# Minibinder design against a rhodanese domain-containing protein

The target was a rhodanese domain-containing protein from Entomoplasmataceae.

Target sequence: MNNYEISKNEFYKLVDEGYIVIDVRSIGEDEMTGLSYKDSHNIPYPGVIKNAERLFPNKNEKMIIVCNYGSRSGLTAKTYRQMGYSNVFVLHGGLYGLK

Starting binder sequence: SEAERKRAIDELAARLLEAPRRAYERFLASPNVTEERLLQLELVEGAIFDALYEYAKNGLPVPEIERQVDAYIRELEAQ

Predicted complex (target, then binder):
Amino acid sequence: MNNYEISKNEFYKLVDEGYIVIDVRSIGEDEMTGLSYKDSHNIPYPGVIKNAERLFPNKNEKMIIVCNYGSRSGLTAKTYRQMGYSNVFVLHGGLYGLK
Amino acid sequence: SEAERKRAIDELAARLLEAPRRAYERFLASPNVTEERLLQLELVEGAIFDALYEYAKNGLPVPEIERQVDAYIRELEAQ
Repeated sequence: MNNYEISKNEFYKLVDEGYIVIDVRSIGEDEMTGLSYKDSHNIPYPGVIKNAERLFPNKNEKMIIVCNYGSRSGLTAKTYRQMGYSNVFVLHGGLYGLK
Repeated sequence: SEAERKRAIDELAARLLEAPRRAYERFLASPNVTEERLLQLELVEGAIFDALYEYAKNGLPVPEIERQVDAYIRELEAQ
């Protein structure tokens, strides 16, 4: 597990500290699964990567990236860190891992 | 009725999602697992939910999606 993958308990802690939740699932997944995290921002992969600087001009934005399993969100967080977004985390195991 | 439509959508979702979810578990257990293969299976599940969303909203049929999903999973397993 890399140092920007976080557990369920760390996820809730960071949300309480003011981290925003970016849900990179498709619109259909957001609408149809019942897994959506309250107050998350649905910005589907891969557009969330392609439009990163337009979406988040502040490189210090505090973000947790989620998807169903963690694959899309892991790639998004990795790419964001390579772009200079240093306060980005990914939920290990995705939304299916939140009970 | 609306209740009948909801039950039909839920039943279709359960059926369509079974194969990609089983494939995901098999890939996680495989010594040859790659991030790309797991990503592709996650995207298959997303496409299924997009199709179900269109069916729920617009009544558009979801023909052959089960066959297409099975074929794509077989291709991924052959890699």

All structures and binding outcomes here were predicted computationally, not measured.

## Phe49Asn

Replacing the binder's Phe49 with asparagine would probably compromise binding severely. In the starting design, this ring on helix 2 lay against target Gly28, Glu29, Met32 and Thr33. With asparagine, the binder could not be placed reliably, suggesting that a small polar amide was no substitute for a broad nonpolar surface.

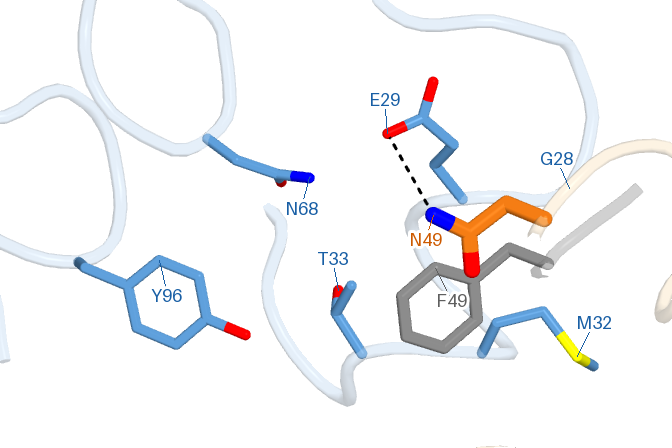
Phe49Asn, with the old side chain in gray, the new one in orange, and target residues including Gly28, Glu29, Met32 and Thr33 in blue. These views use one predicted model apiece and draw its polar contacts as dashes; the text follows the consensus of the predictions, so the two can differ.

## Phe49Asp

Phe49Asp made predicted binding much weaker than the starting design's. No dependable complex emerged. Aspartate presumably gave up the ring's packing while also bringing a negative charge near target Glu29.

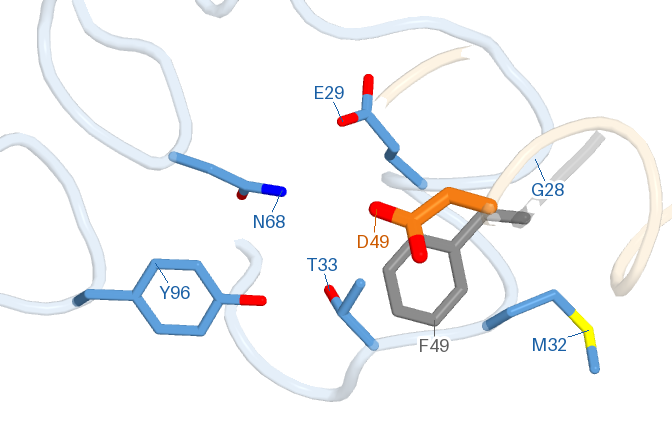
Phe49Asp laid onto the earlier pose, near target Gly28, Glu29, Met32 and Thr33.

## Ala47Pro

The prediction placed Ala47Pro far below the starting design. Binder Ala47 had no steady target contact, yet the candidate's placement became uncertain. Proline lacks the backbone amide hydrogen a helix needs, so it probably distorted helix 2, which carried most of the interface.

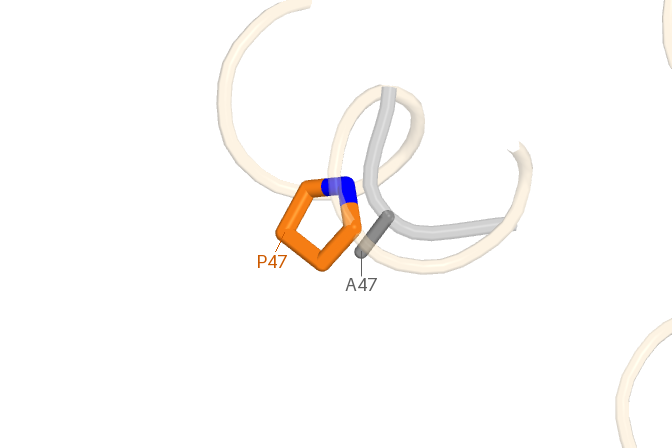
Ala47Pro, with no target residue close enough to be drawn.

## Glu42Ser

The Glu42Ser candidate showed greatly reduced predicted binding. Glu42, on binder helix 2, had hydrogen-bonded to the backbone of target Tyr69, Gly70, Ser71 and Arg72, and formed a salt bridge with that arginine. Backbone amides beside a positive charge make a natural site for a carboxylate. Serine, likely too short and lacking the charge, gave no reliable complex.

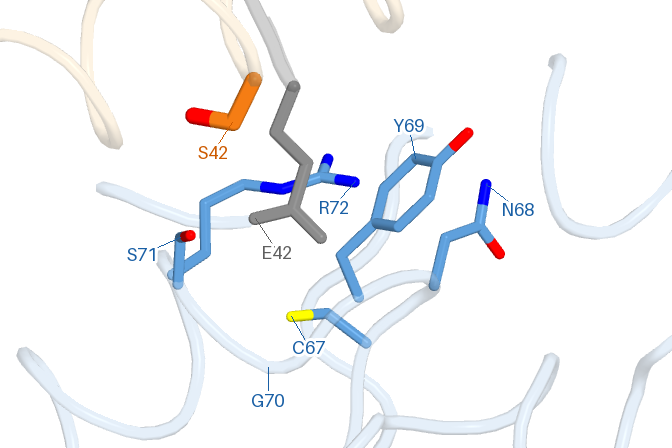
Glu42Ser laid onto the earlier pose, beside target Cys67 through Arg72.

## Glu42Tyr

With Glu42Tyr, binding would probably be badly compromised. The binder again had no well-defined position. Tyrosine has ample reach, but its bulky neutral ring apparently could not replace the carboxylate's bonds to the target backbone and Arg72.

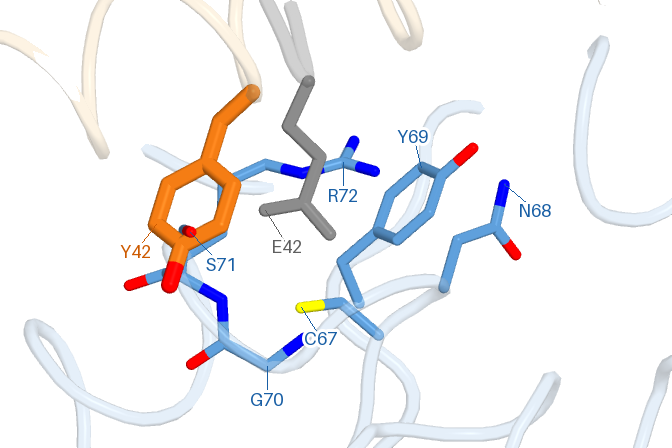
Glu42Tyr laid onto the earlier pose, beside target Cys67 through Arg72.

## Phe49Arg

Phe49Arg made modelled binding far weaker. Arginine could in principle pair with target Glu29, but no trustworthy arrangement appeared. Since neutral polar, acidic and basic replacements all fared poorly, the patch around target Met32 seemed to need nonpolar packing.

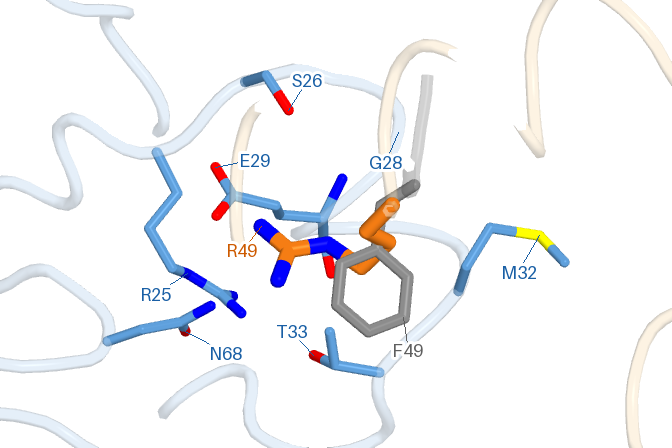
Phe49Arg laid onto the earlier pose, near target Gly28, Glu29, Met32 and Thr33.

## Leu39Ser

Leu39Ser ranked below the starting design in predicted binding. Leu39, on binder helix 2, had rested against target Ser71 and Arg72. Serine hydrogen-bonded to their backbone and still touched Arg72. Binder Tyr24 and Glu42 gained hydrogen bonds to target Ser71, and binder Glu36 met target Leu75. However, Glu42 lost its bonds to the backbone of target Tyr69, Gly70 and Arg72, which may have outweighed those gains.

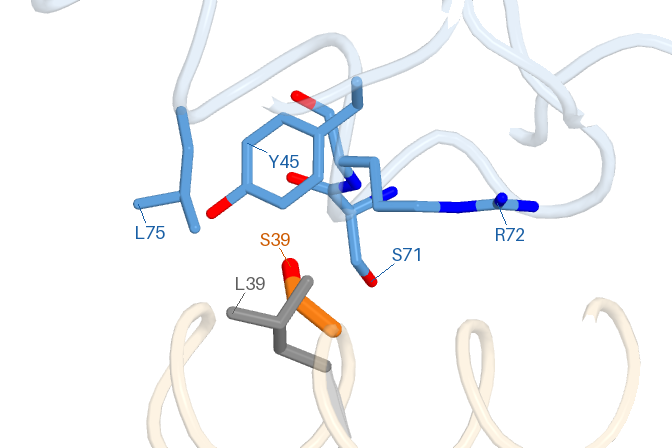
Leu39Ser with target Tyr45, Ser71, Arg72 and Leu75.

## Leu39Phe

The Leu39Phe candidate showed reduced predicted binding. It could not be positioned with confidence, so its contacts were unknown. With both a smaller polar residue and a larger aromatic one falling short, leucine's size and shape seemed to suit the space beside target Ser71 and Arg72.

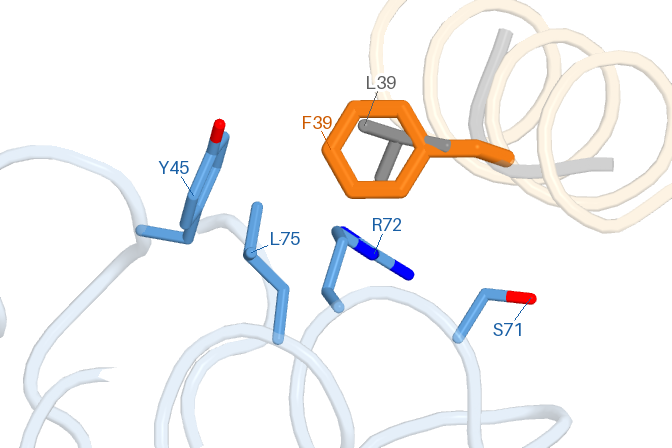
Leu39Phe with target Tyr45, Ser71, Arg72 and Leu75.

## Gly46Ala

Gly46Ala would probably improve binding, and this candidate became the best design so far. The glycine, on binder helix 2, had only grazed target Ser26 and Glu29, whereas alanine settled against Glu29. Its methyl group plausibly filled a small gap, and alanine's greater preference for helices may also have helped.

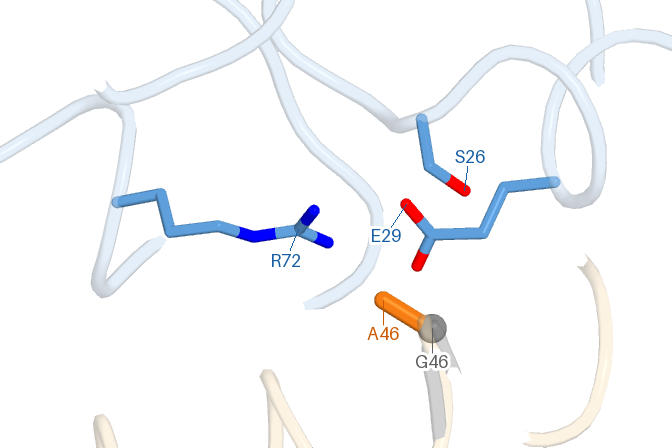
Gly46Ala with target Ser26, Glu29 and Arg72.

## Asp50Ser

Added to the Gly46Ala design, Asp50Ser made predicted binding weaker. Binder Asp50 had hydrogen-bonded to target Ser26 and the backbone of Gly28, while serine, probably too short, held no lasting contact. Its helix 2 neighbours Ala46, Phe49 and Tyr53 also lost their packing against target Glu29, Gly28 and Glu31, respectively, suggesting that the aspartate kept this stretch seated.

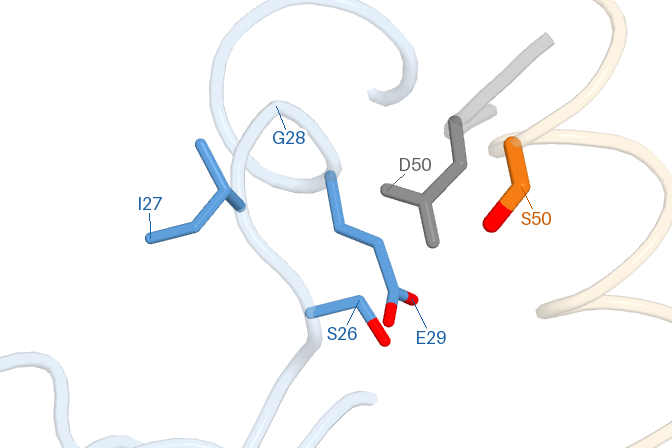
Asp50Ser with target Ser26, Ile27, Gly28 and Glu29.

## Leu52Tyr

The prediction put Leu52Tyr below the best design so far. Both side chains at this helix 2 position merely brushed target Met32. Elsewhere, binder Leu17 gained packing with target Leu35 and Tyr96, as did binder Arg21 with Tyr96. But binder Leu39 and Leu43 lost contact with target Ser71 and Arg72, respectively, and binder Glu45 lost its hydrogen bond to target Tyr96. The larger ring may have shifted the binder at the expense of helix 2.

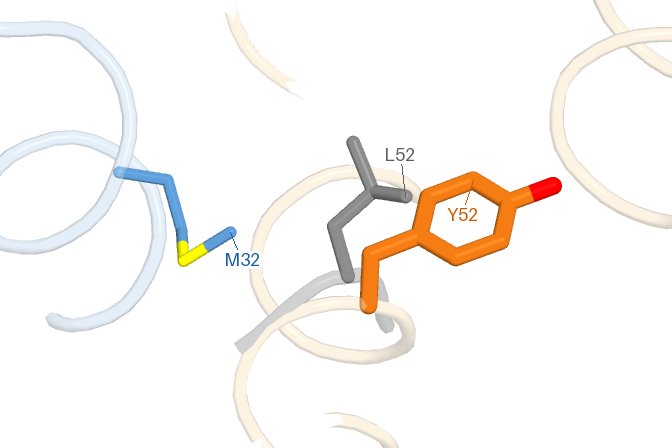
Leu52Tyr with target Met32.

## Arg21Leu

The Arg21Leu candidate showed sharply reduced predicted binding. Arg21, on binder helix 1, had hydrogen-bonded to target Tyr96, but leucine found no steady partner. Packing against target Ser71 passed from binder Leu39 to Leu38, and binder Glu45 came close to the similarly charged target Glu29. Arginine may have offset the nearby negative charge as well as supplying a bond.

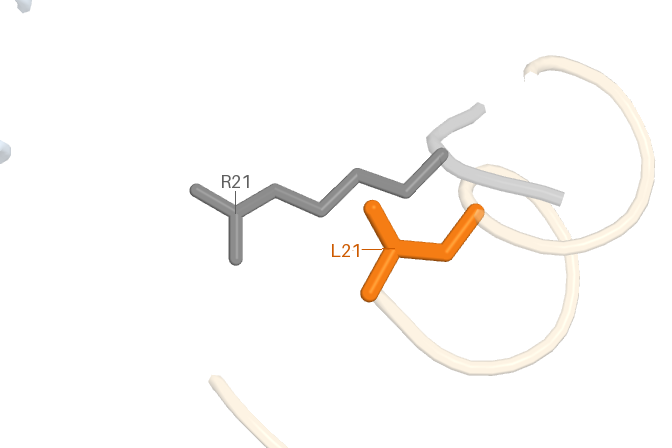
Arg21Leu, with the old binder laid onto the new pose and no target residue close enough to be drawn.

## Leu43Arg

Leu43Arg would probably impair binding severely. Leu43, on binder helix 2, had nestled against target Tyr45 and Arg72, and the candidate yielded no dependable complex. The likely cause was trading a nonpolar contact for a positive charge beside the target's own arginine.

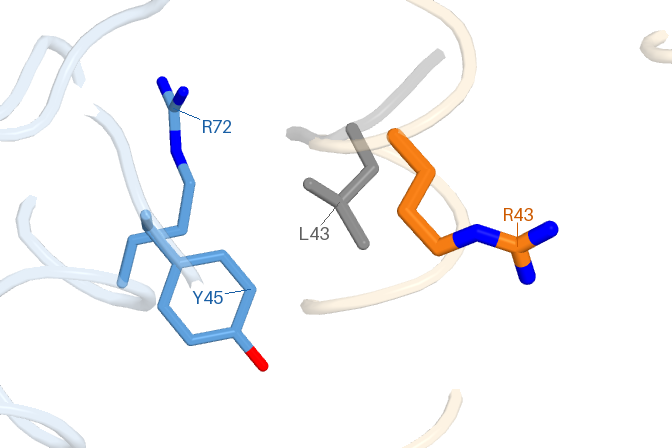
Leu43Arg laid onto the earlier pose, with target Tyr45 and Arg72.

## Val33Pro

Val33Pro made predicted binding stronger and was carried forward with Gly46Ala. Neither residue, in the loop between the binder's helices, touched the target consistently. Nearby, binder Leu38 gained packing against target Tyr69 and Ser71, and binder Leu39 gained a backbone hydrogen bond to Ser71, although binder Arg21 lost its bond to target Tyr96. Proline may have stiffened the loop and helped position the start of helix 2.

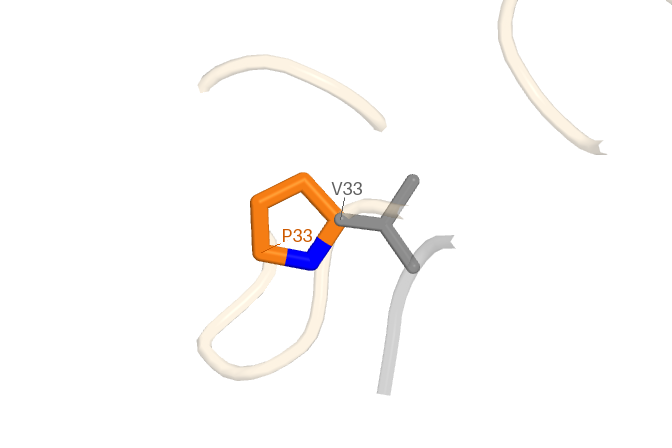
Val33Pro, with no target residue close enough to be drawn.

## Glu42Lys

Computed binding placed Glu42Lys far below the best design so far. No reliable placement was found. Lysine would bring a positive charge to target Arg72 and could not accept hydrogen bonds from the adjoining backbone. Together with the serine and tyrosine results, this pointed to a need for the carboxylate.

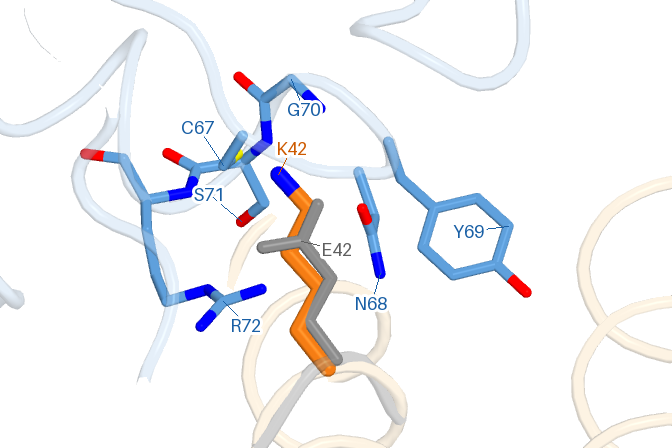
Glu42Lys laid onto the earlier pose, beside target Cys67 through Arg72.

## Glu45Arg

The Glu45Arg candidate showed much poorer predicted binding. Although close to the negative target Glu29, Glu45 on binder helix 2 had hydrogen-bonded to target Asn68, Tyr69 and Tyr96 and leaned against Tyr69. Arginine left the complex uncertain. Disrupting those bonds, perhaps with repulsion from target Arg72, presumably cost more than any attraction to Glu29 returned.

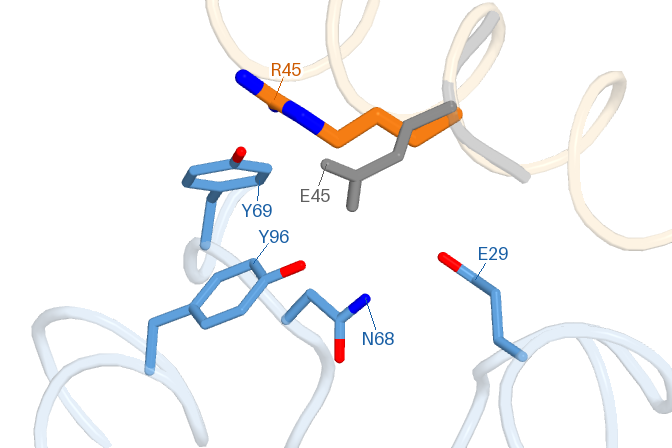
Glu45Arg laid onto the earlier pose, with target Glu29, Asn68, Tyr69 and Tyr96.

## Pro20Glu

Pro20Glu would probably improve binding, and the substitution was kept. Pro20, within binder helix 1, had no steady target contact, whereas Glu20 hydrogen-bonded through its backbone to target Tyr69. Binder Leu17 gained packing against target Thr33 and Leu35, and binder Leu52 against target Met32, while binder Leu41 and Glu45 lost their contacts with Tyr69. Removing proline from the helix may have mattered more than adding glutamate, though no other replacement tested this.

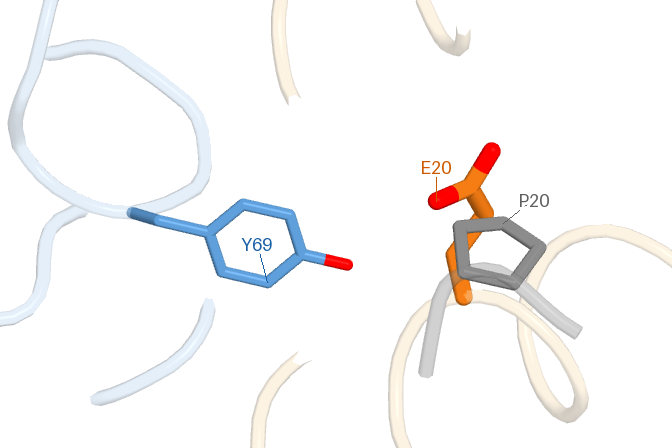
Pro20Glu with target Tyr69, the old binder laid onto the new pose.

## Gly46Ala, Val33Pro and Pro20Glu together

The best design overall combined these substitutions, and its predicted binding was far better than the starting design's.

Final binder sequence: SEAERKRAIDELAARLLEAERRAYERFLASPNPTEERLLQLELVEAAIFDALYEYAKNGLPVPEIERQVDAYIRELEAQ

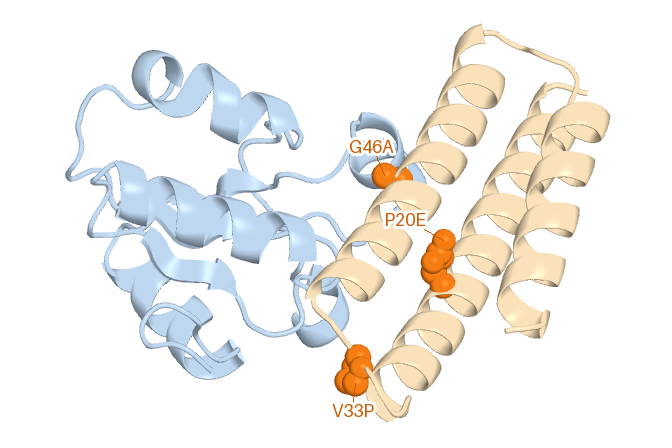
The whole final complex, with the target in pale blue, the binder in pale orange and side chains that differ from the start as orange spheres.

## What this target wants from a binder

The predictions favored an interface carried by binder helix 2, with acidic side chains at its polar contacts. In the final design, Glu42 engaged the target backbone from Tyr69 to Arg72 and paired with Arg72, Glu45 bonded to target Asn68 and Arg72, and Asp50 to target Ser26 and Gly28.

Around these, they favored nonpolar side chains of fitting size: leucines at binder positions 39 and 43, a small alanine at 46, and phenylalanine at 49 against the target helix bearing Met32. Binder Tyr53 lay on that same helix but was never varied. On helix 1, arginine was preferred to leucine at 21.

The predictions argued against replacing the interface carboxylates, putting polar or charged residues at 49, adding positive charge near target Arg72, or placing aromatic bulk at 39 or 52. Proline was favored in the binder's loop at 33, but disfavored within its helices at 20 and 47.